Interviewer: The target is a DinB-like domain-containing protein from Bacillales. Its modeled binding site is a mostly helical surface with a tyrosine-bearing loop, and the binder is a 71-residue minibinder.

The target sequence is: MSETLASSIKTLLKETFEGPGNEGSYYTDSRPNTGVFGTLDGLTAEDASRSINGSTIAAHSDHIRYYLWVIRTMISGADFEKDWDASWTITHVDEVKWAEIREGLHKEYVTLFAEIDTIDLGKWLTNVNATIAHSAYHLGSLRQMLKRLEIEK

The starting design is: SEPKEQLIRALRAAVAMFGGRIQALQDRLQELEDAGDPAYEDDFEEIQFMIRAHQAAYRVNARALRELLAQ

The predicted pose of the binder on its target:
Amino acid sequence: MSETLASSIKTLLKETFEGPGNEGSYYTDSRPNTGVFGTLDGLTAEDASRSINGSTIAAHSDHIRYYLWVIRTMISGADFEKDWDASWTITHVDEVKWAEIREGLHKEYVTLFAEIDTIDLGKWLTNVNATIAHSAYHLGSLRQMLKRLEIEK
Amino acid sequence: SEPKEQLIRALRAAVAMFGGRIQALQDRLQELEDAGDPAYEDDFEEIQFMIRAHQAAYRVNARALRELLAQ
Repeated sequence: MSETLASSIKTLLKETFEGPGNEGSYYTDSRPNTGVFGTLDGLTAEDASRSINGSTIAAHSDHIRYYLWVIRTMISGADFEKDWDASWTITHVDEVKWAEIREGLHKEYVTLFAEIDTIDLGKWLTNVNATIAHSAYHLGSLRQMLKRLEIEK
Repeated sequence: SEPKEQLIRALRAAVAMFGGRIQALQDRLQELEDAGDPAYEDDFEEIQFMIRAHQAAYRVNARALRELLAQ
């Protein structure tokens, strides 16, 4: 039995955001809560605003959300202007803003995950793969920041 | 067919993209290893994590490419 390309992409995306499922782990070593959502779970706005290595967990989290939104918007055919500098302007957040970022991140992930089966991969595979690469890169950064945050507490 | 050829081109691009990112991460890991500063041991683990994630994505796309080329 072979997996479709779309199914494999969804499995990788799911592991990146939700962590490994029952099908096992491609790269998280089957450790629970190692996806984006598990990494952010339980963090307060104060935690997410702590400066670590010249950035914050809030900044990286919102940057992942923005990247997903950009890719989905491109695929939809809508006109827009990318503004990567604006995606990095968030450094300190209150609890309302922190909740907005996490909700937005969840929304963008769930929407992209559901759309994978209908996206014309012949046309958009590079952009879809870019969401995996980008999110996995920043997940690594977030996990490093979490370790540093835990040491400082 | 044109749809098949379009997908093959997309898969070649994906394999190249992930291959390049893996190489950059491997180079970064080598730089840290050469520096030998034990303060960066956590950085090794997270870079290795990033490499494994990109390798998984590489393999998914490379397998799909091989299957299409074999048809």

How should we read the outcomes?

Designer: Structures and outcomes alike are computed rather than measured, so every verdict on binding is a prediction. Each step is compared with the baseline, the best design so far.

Interviewer: What does R52K do on the binder's helix 2?

Designer: It is predicted to be neutral, so the start remains the baseline. Lysine keeps the salt bridge to target D29 and trades arginine's hydrogen bond to the backbone of target Y27 for packing against that residue. Either positive side chain seems to serve.

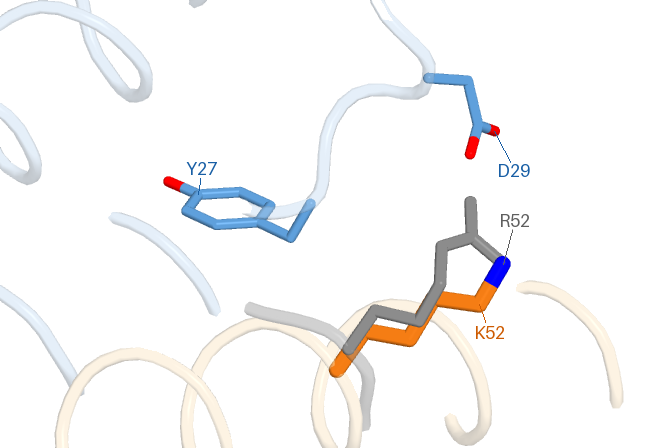
R52K beside target Y27 and D29, with the old side chain gray, the new one orange and target residues blue. These views use one predicted model apiece and draw its polar contacts as dashes; a bond that most other predictions lack is treated as absent in the text.

Interviewer: And R21M, on helix 1?

Designer: Also neutral in the prediction, and not kept. Arginine grazes target A133 and Y137, while methionine settles against A133. Binder E67 also meets target M1, without evident benefit.

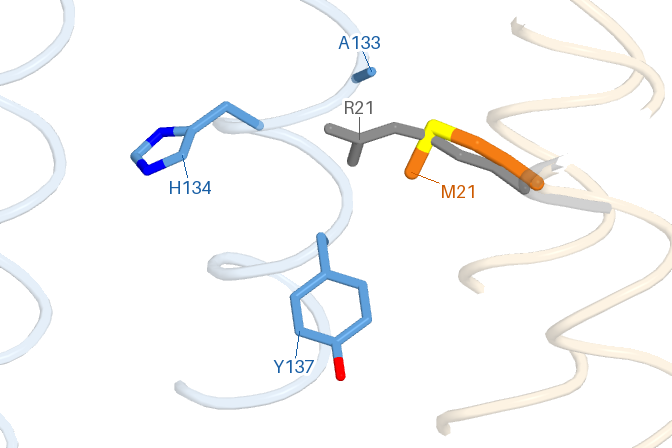
R21M near target A133, H134 and Y137.

Interviewer: What about A13E with M17G, both on helix 1?

Designer: The pair is predicted to be beneficial and enters the baseline. A13 brushed target T126 and M17 rested on target N129, yet neither replacement holds a steady contact. Binder L7 and A10 now reach target G122, and binder E45 hydrogen-bonds to target Q144, while binder F18 and E46 lose their packing on target A133 and Q144, respectively. These contacts don't clearly explain the gain, and neither substitution can be credited alone.

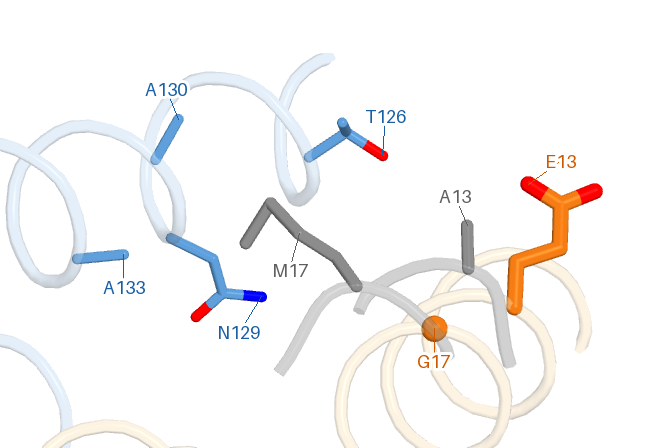
M17G and A13E with target T126, N129, A130 and A133.

Interviewer: How does A57I fare on helix 2?

Designer: It is predicted to be beneficial and is carried forward. Alanine hardly reached target L12, whereas isoleucine lies against target N129, I132 and A133. The larger hydrophobic side chain probably fills space that alanine left empty. Binder F18 also regains target A133, and binder A56 meets target L12.

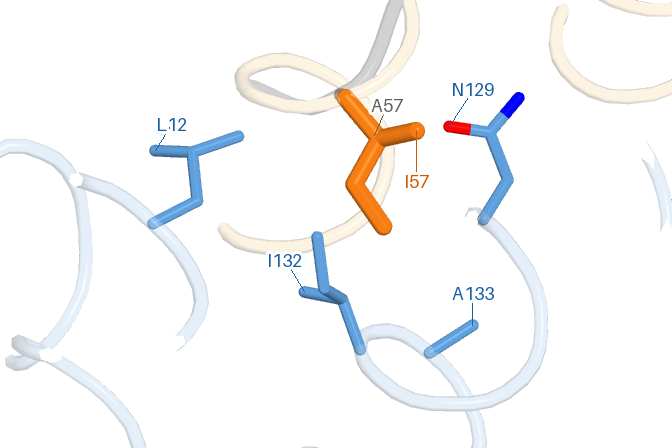
A57I among target L12, N129, I132 and A133.

Interviewer: Take Q6T on helix 1 with E67Y on helix 2.

Designer: The predicted effect is neutral, so neither stays. Threonine sits against target G122 as glutamine did. E67 only skimmed target E3, and tyrosine finds no lasting partner.

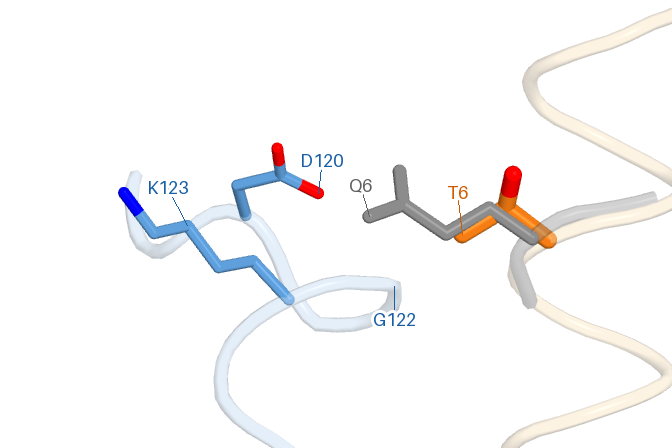
Q6T near target D120, G122 and K123.

Interviewer: What happens with N61I, on helix 2?

Designer: That substitution is predicted to be deleterious, so N61 stays. Asparagine hydrogen-bonds to target N129, which isoleucine's nonpolar side chain scarcely touches. Losing that bond is the likely cost, although binder L7 also leaves target G122. A new contact between binder I57 and target L12 does not compensate.

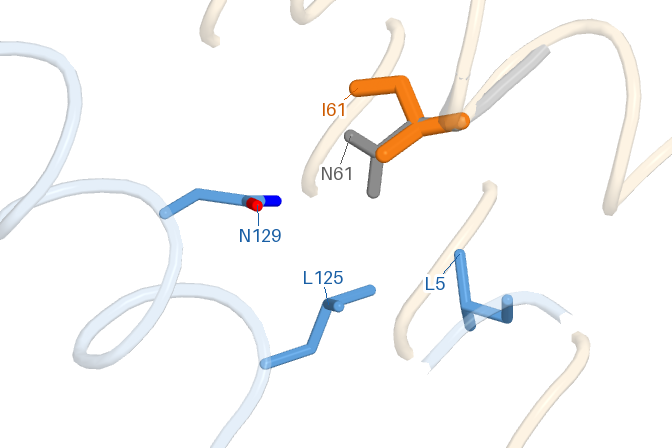
N61I with target L5, L125 and N129.

Interviewer: And F44I together with E46F, on the same helix?

Designer: This step is predicted to be beneficial, and both join the baseline. Position 44 has no stable target contact either way. At 46, a hydrogen bond to target S141 gives way to packing against target Y137 and G140, and the backbone of binder D42 gains a hydrogen bond to target Q144. An aromatic ring plausibly suits the space over a glycine and beside a tyrosine, but no variant separates the two substitutions.

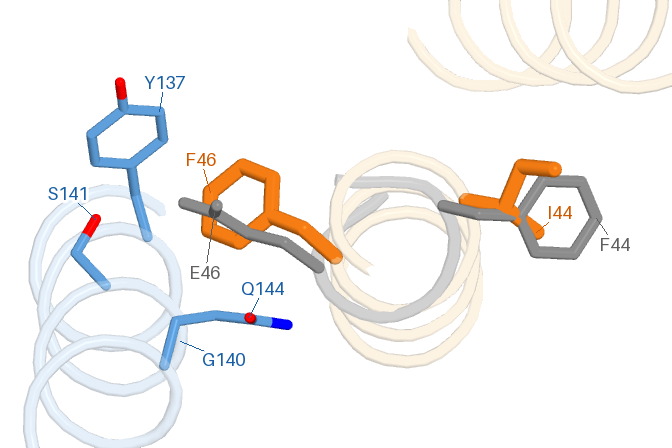
E46F and F44I with target Y137, G140, S141 and Q144.

Interviewer: What does E67Y do alone?

Designer: It is predicted to be neutral and is dropped. Near the end of helix 2, glutamate and tyrosine both lean on target M1, so the ring appears to add little.

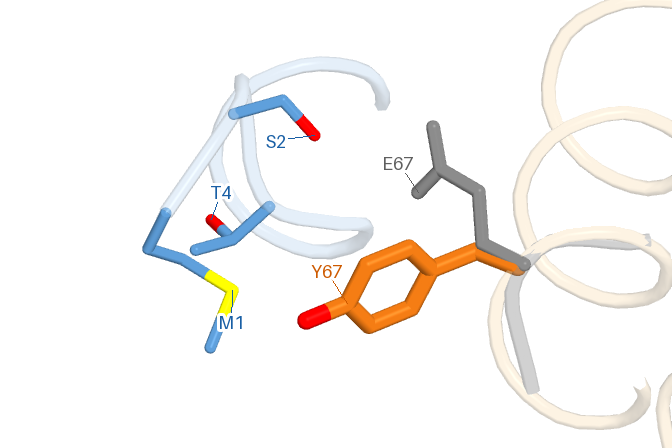
E67Y near target M1, S2 and T4.

Interviewer: How about L7I, on helix 1?

Designer: The prediction is neutral, so leucine remains. Both isomers cover target L121 and G122, suggesting that this patch accepts either branching pattern. Binder L11 also picks up target L5.

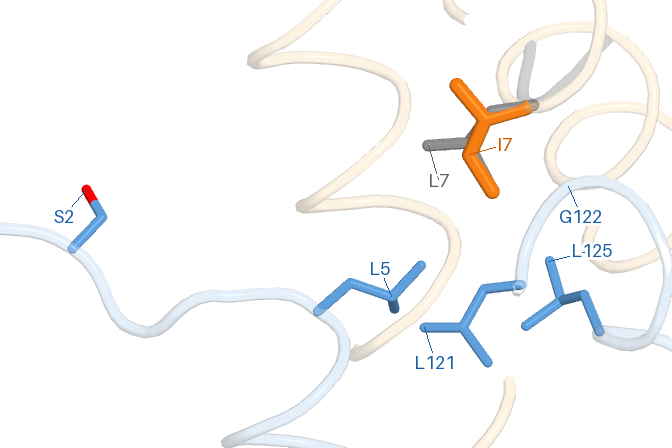
L7I among target S2, L5, L121, G122 and L125.

Interviewer: And E5R on helix 1 with I57L on helix 2?

Designer: Together they are predicted to be neutral and are not adopted. Neither residue at position 5 engages the target steadily. Leucine at 57 keeps target N129, I132 and A133 and adds target L12, while binder F18 loses target A133. Leucine seems to fill this space about as well as isoleucine.

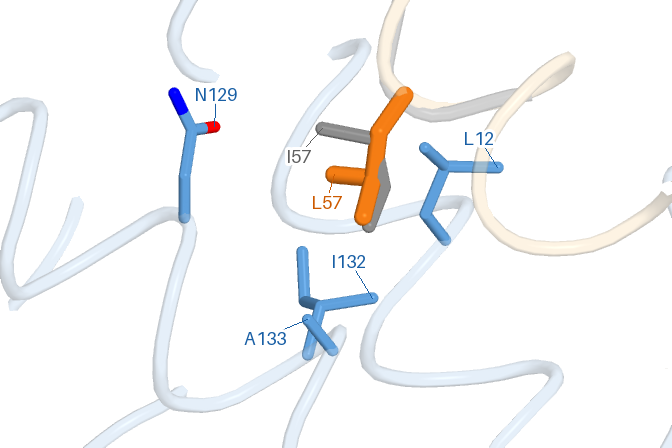
I57L among target L12, N129, I132 and A133.

Interviewer: What comes of L68A, near the end of helix 2?

Designer: A neutral prediction, with the baseline unchanged. Alanine gives up leucine's contact with target M1, which suggests that touching the target's terminus matters little.

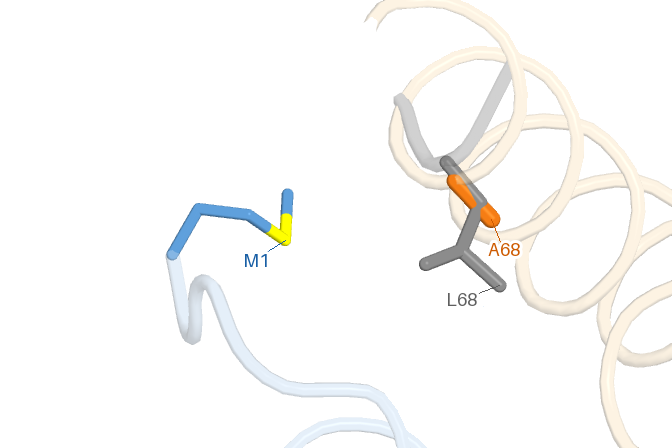
L68A beside target M1.

Interviewer: And A10G, on helix 1?

Designer: It too is predicted to be neutral, and alanine stays. Removing the methyl group reduces the packing on target L125 to a glancing touch, apparently at little cost.

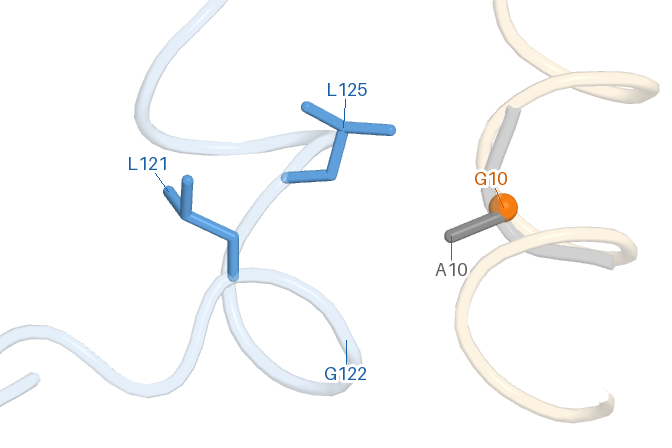
A10G near target L121, G122 and L125.

Interviewer: What about A10K combined with F18L, on that helix?

Designer: The combination is predicted to be neutral and is set aside. Lysine keeps target L125 and extends to target G122 and K123. Leucine only brushes target N129, where phenylalanine covered both N129 and A133. Binder Q6 gains a hydrogen bond to the backbone of target G122, and binder A56 meets target Y27. Gains and losses might cancel, or each might simply be small.

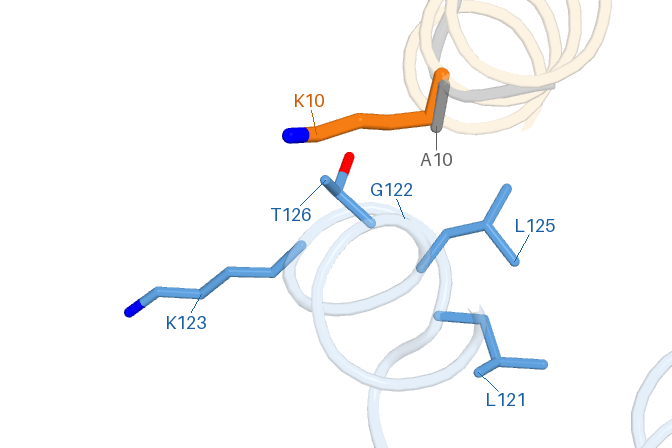
A10K with target L121, G122, K123, L125 and T126.

Interviewer: How does M50Y do on helix 2?

Designer: Its predicted effect is neutral, so methionine remains. Both side chains rest against target Y137, and an aromatic ring offers no apparent advantage here.

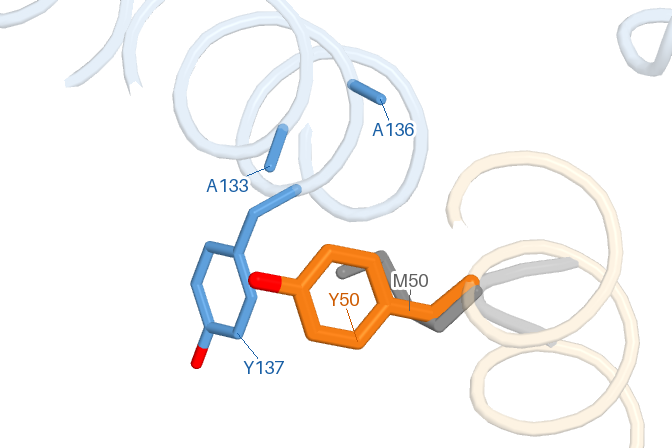
M50Y near target A133, A136 and Y137.

Interviewer: And F18I, back on helix 1?

Designer: It is predicted to be neutral and is not kept. Isoleucine loses target A133 and only grazes target N129, while binder A10 gains target G122 and binder A56 gains target Y27. Together with the F18L step, this suggests that the ring is dispensable.

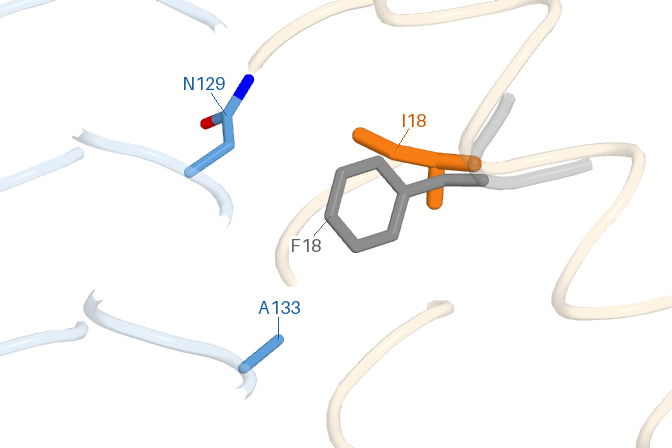
F18I beside target N129 and A133.

Interviewer: What does A64G do on helix 2?

Designer: The prediction is again neutral, leaving alanine in place. Glycine loses the contact with target L5, but binder L11 now reaches that leucine, perhaps making up for it.

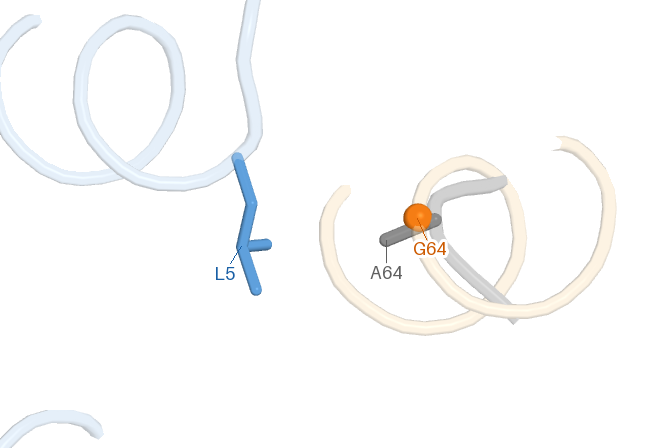
A64G beside target L5.

Interviewer: And E67M, farther along that helix?

Designer: It is predicted to be neutral, so glutamate stays. Contact with target M1 gives way to a faint touch on target S2. As with tyrosine, removing the charge seems to matter little.

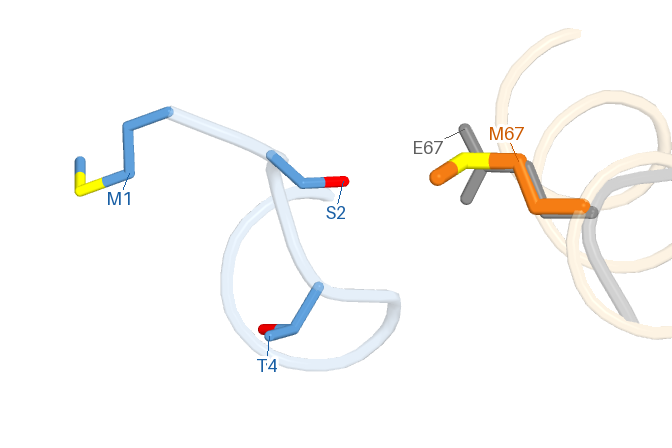
E67M near target M1, S2 and T4.

Interviewer: Which design comes out best overall?

Designer: The one carrying A13E, M17G, F44I, E46F and A57I. It is predicted to bind far better than the start, and its interface is modeled with confidence.

Its sequence is: SEPKEQLIRALREAVAGFGGRIQALQDRLQELEDAGDPAYEDDIEFIQFMIRAHQAIYRVNARALRELLAQ

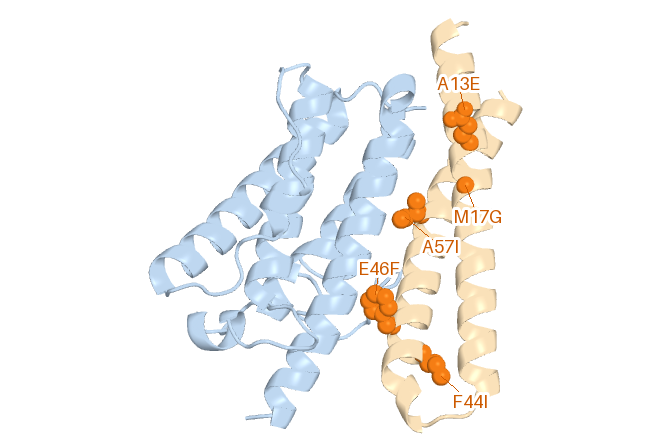
The final complex, with the target pale blue, the binder pale orange and side chains that differ from the start as orange spheres.

Interviewer: So what does this target want from a binder?

Designer: The predictions favor an interface carried mainly by helix 2. The clearest preferences are a bulky aliphatic residue at binder position 57, against target N129, I132 and A133, and asparagine at 61, hydrogen-bonded to target N129. They also favor F46 over target Y137 and G140, assessed only alongside I44, and the pairing of E13 with G17, for unclear reasons.

In the final model, binder F49 spans target Y27, T28 and the helix around G140, binder V60 covers target S8 and L12, and binder D42 and E45 form salt bridges with target K147. That suggests aromatic, aliphatic and acidic side chains, respectively, though these positions are never varied.

Binder positions 7, 10, 18, 50, 52, 64, 67 and 68 tolerate the substitutions tried without predicted gain. The things to avoid are shrinking position 57 to alanine and trading the polar contact at 61 for a hydrophobic side chain such as isoleucine.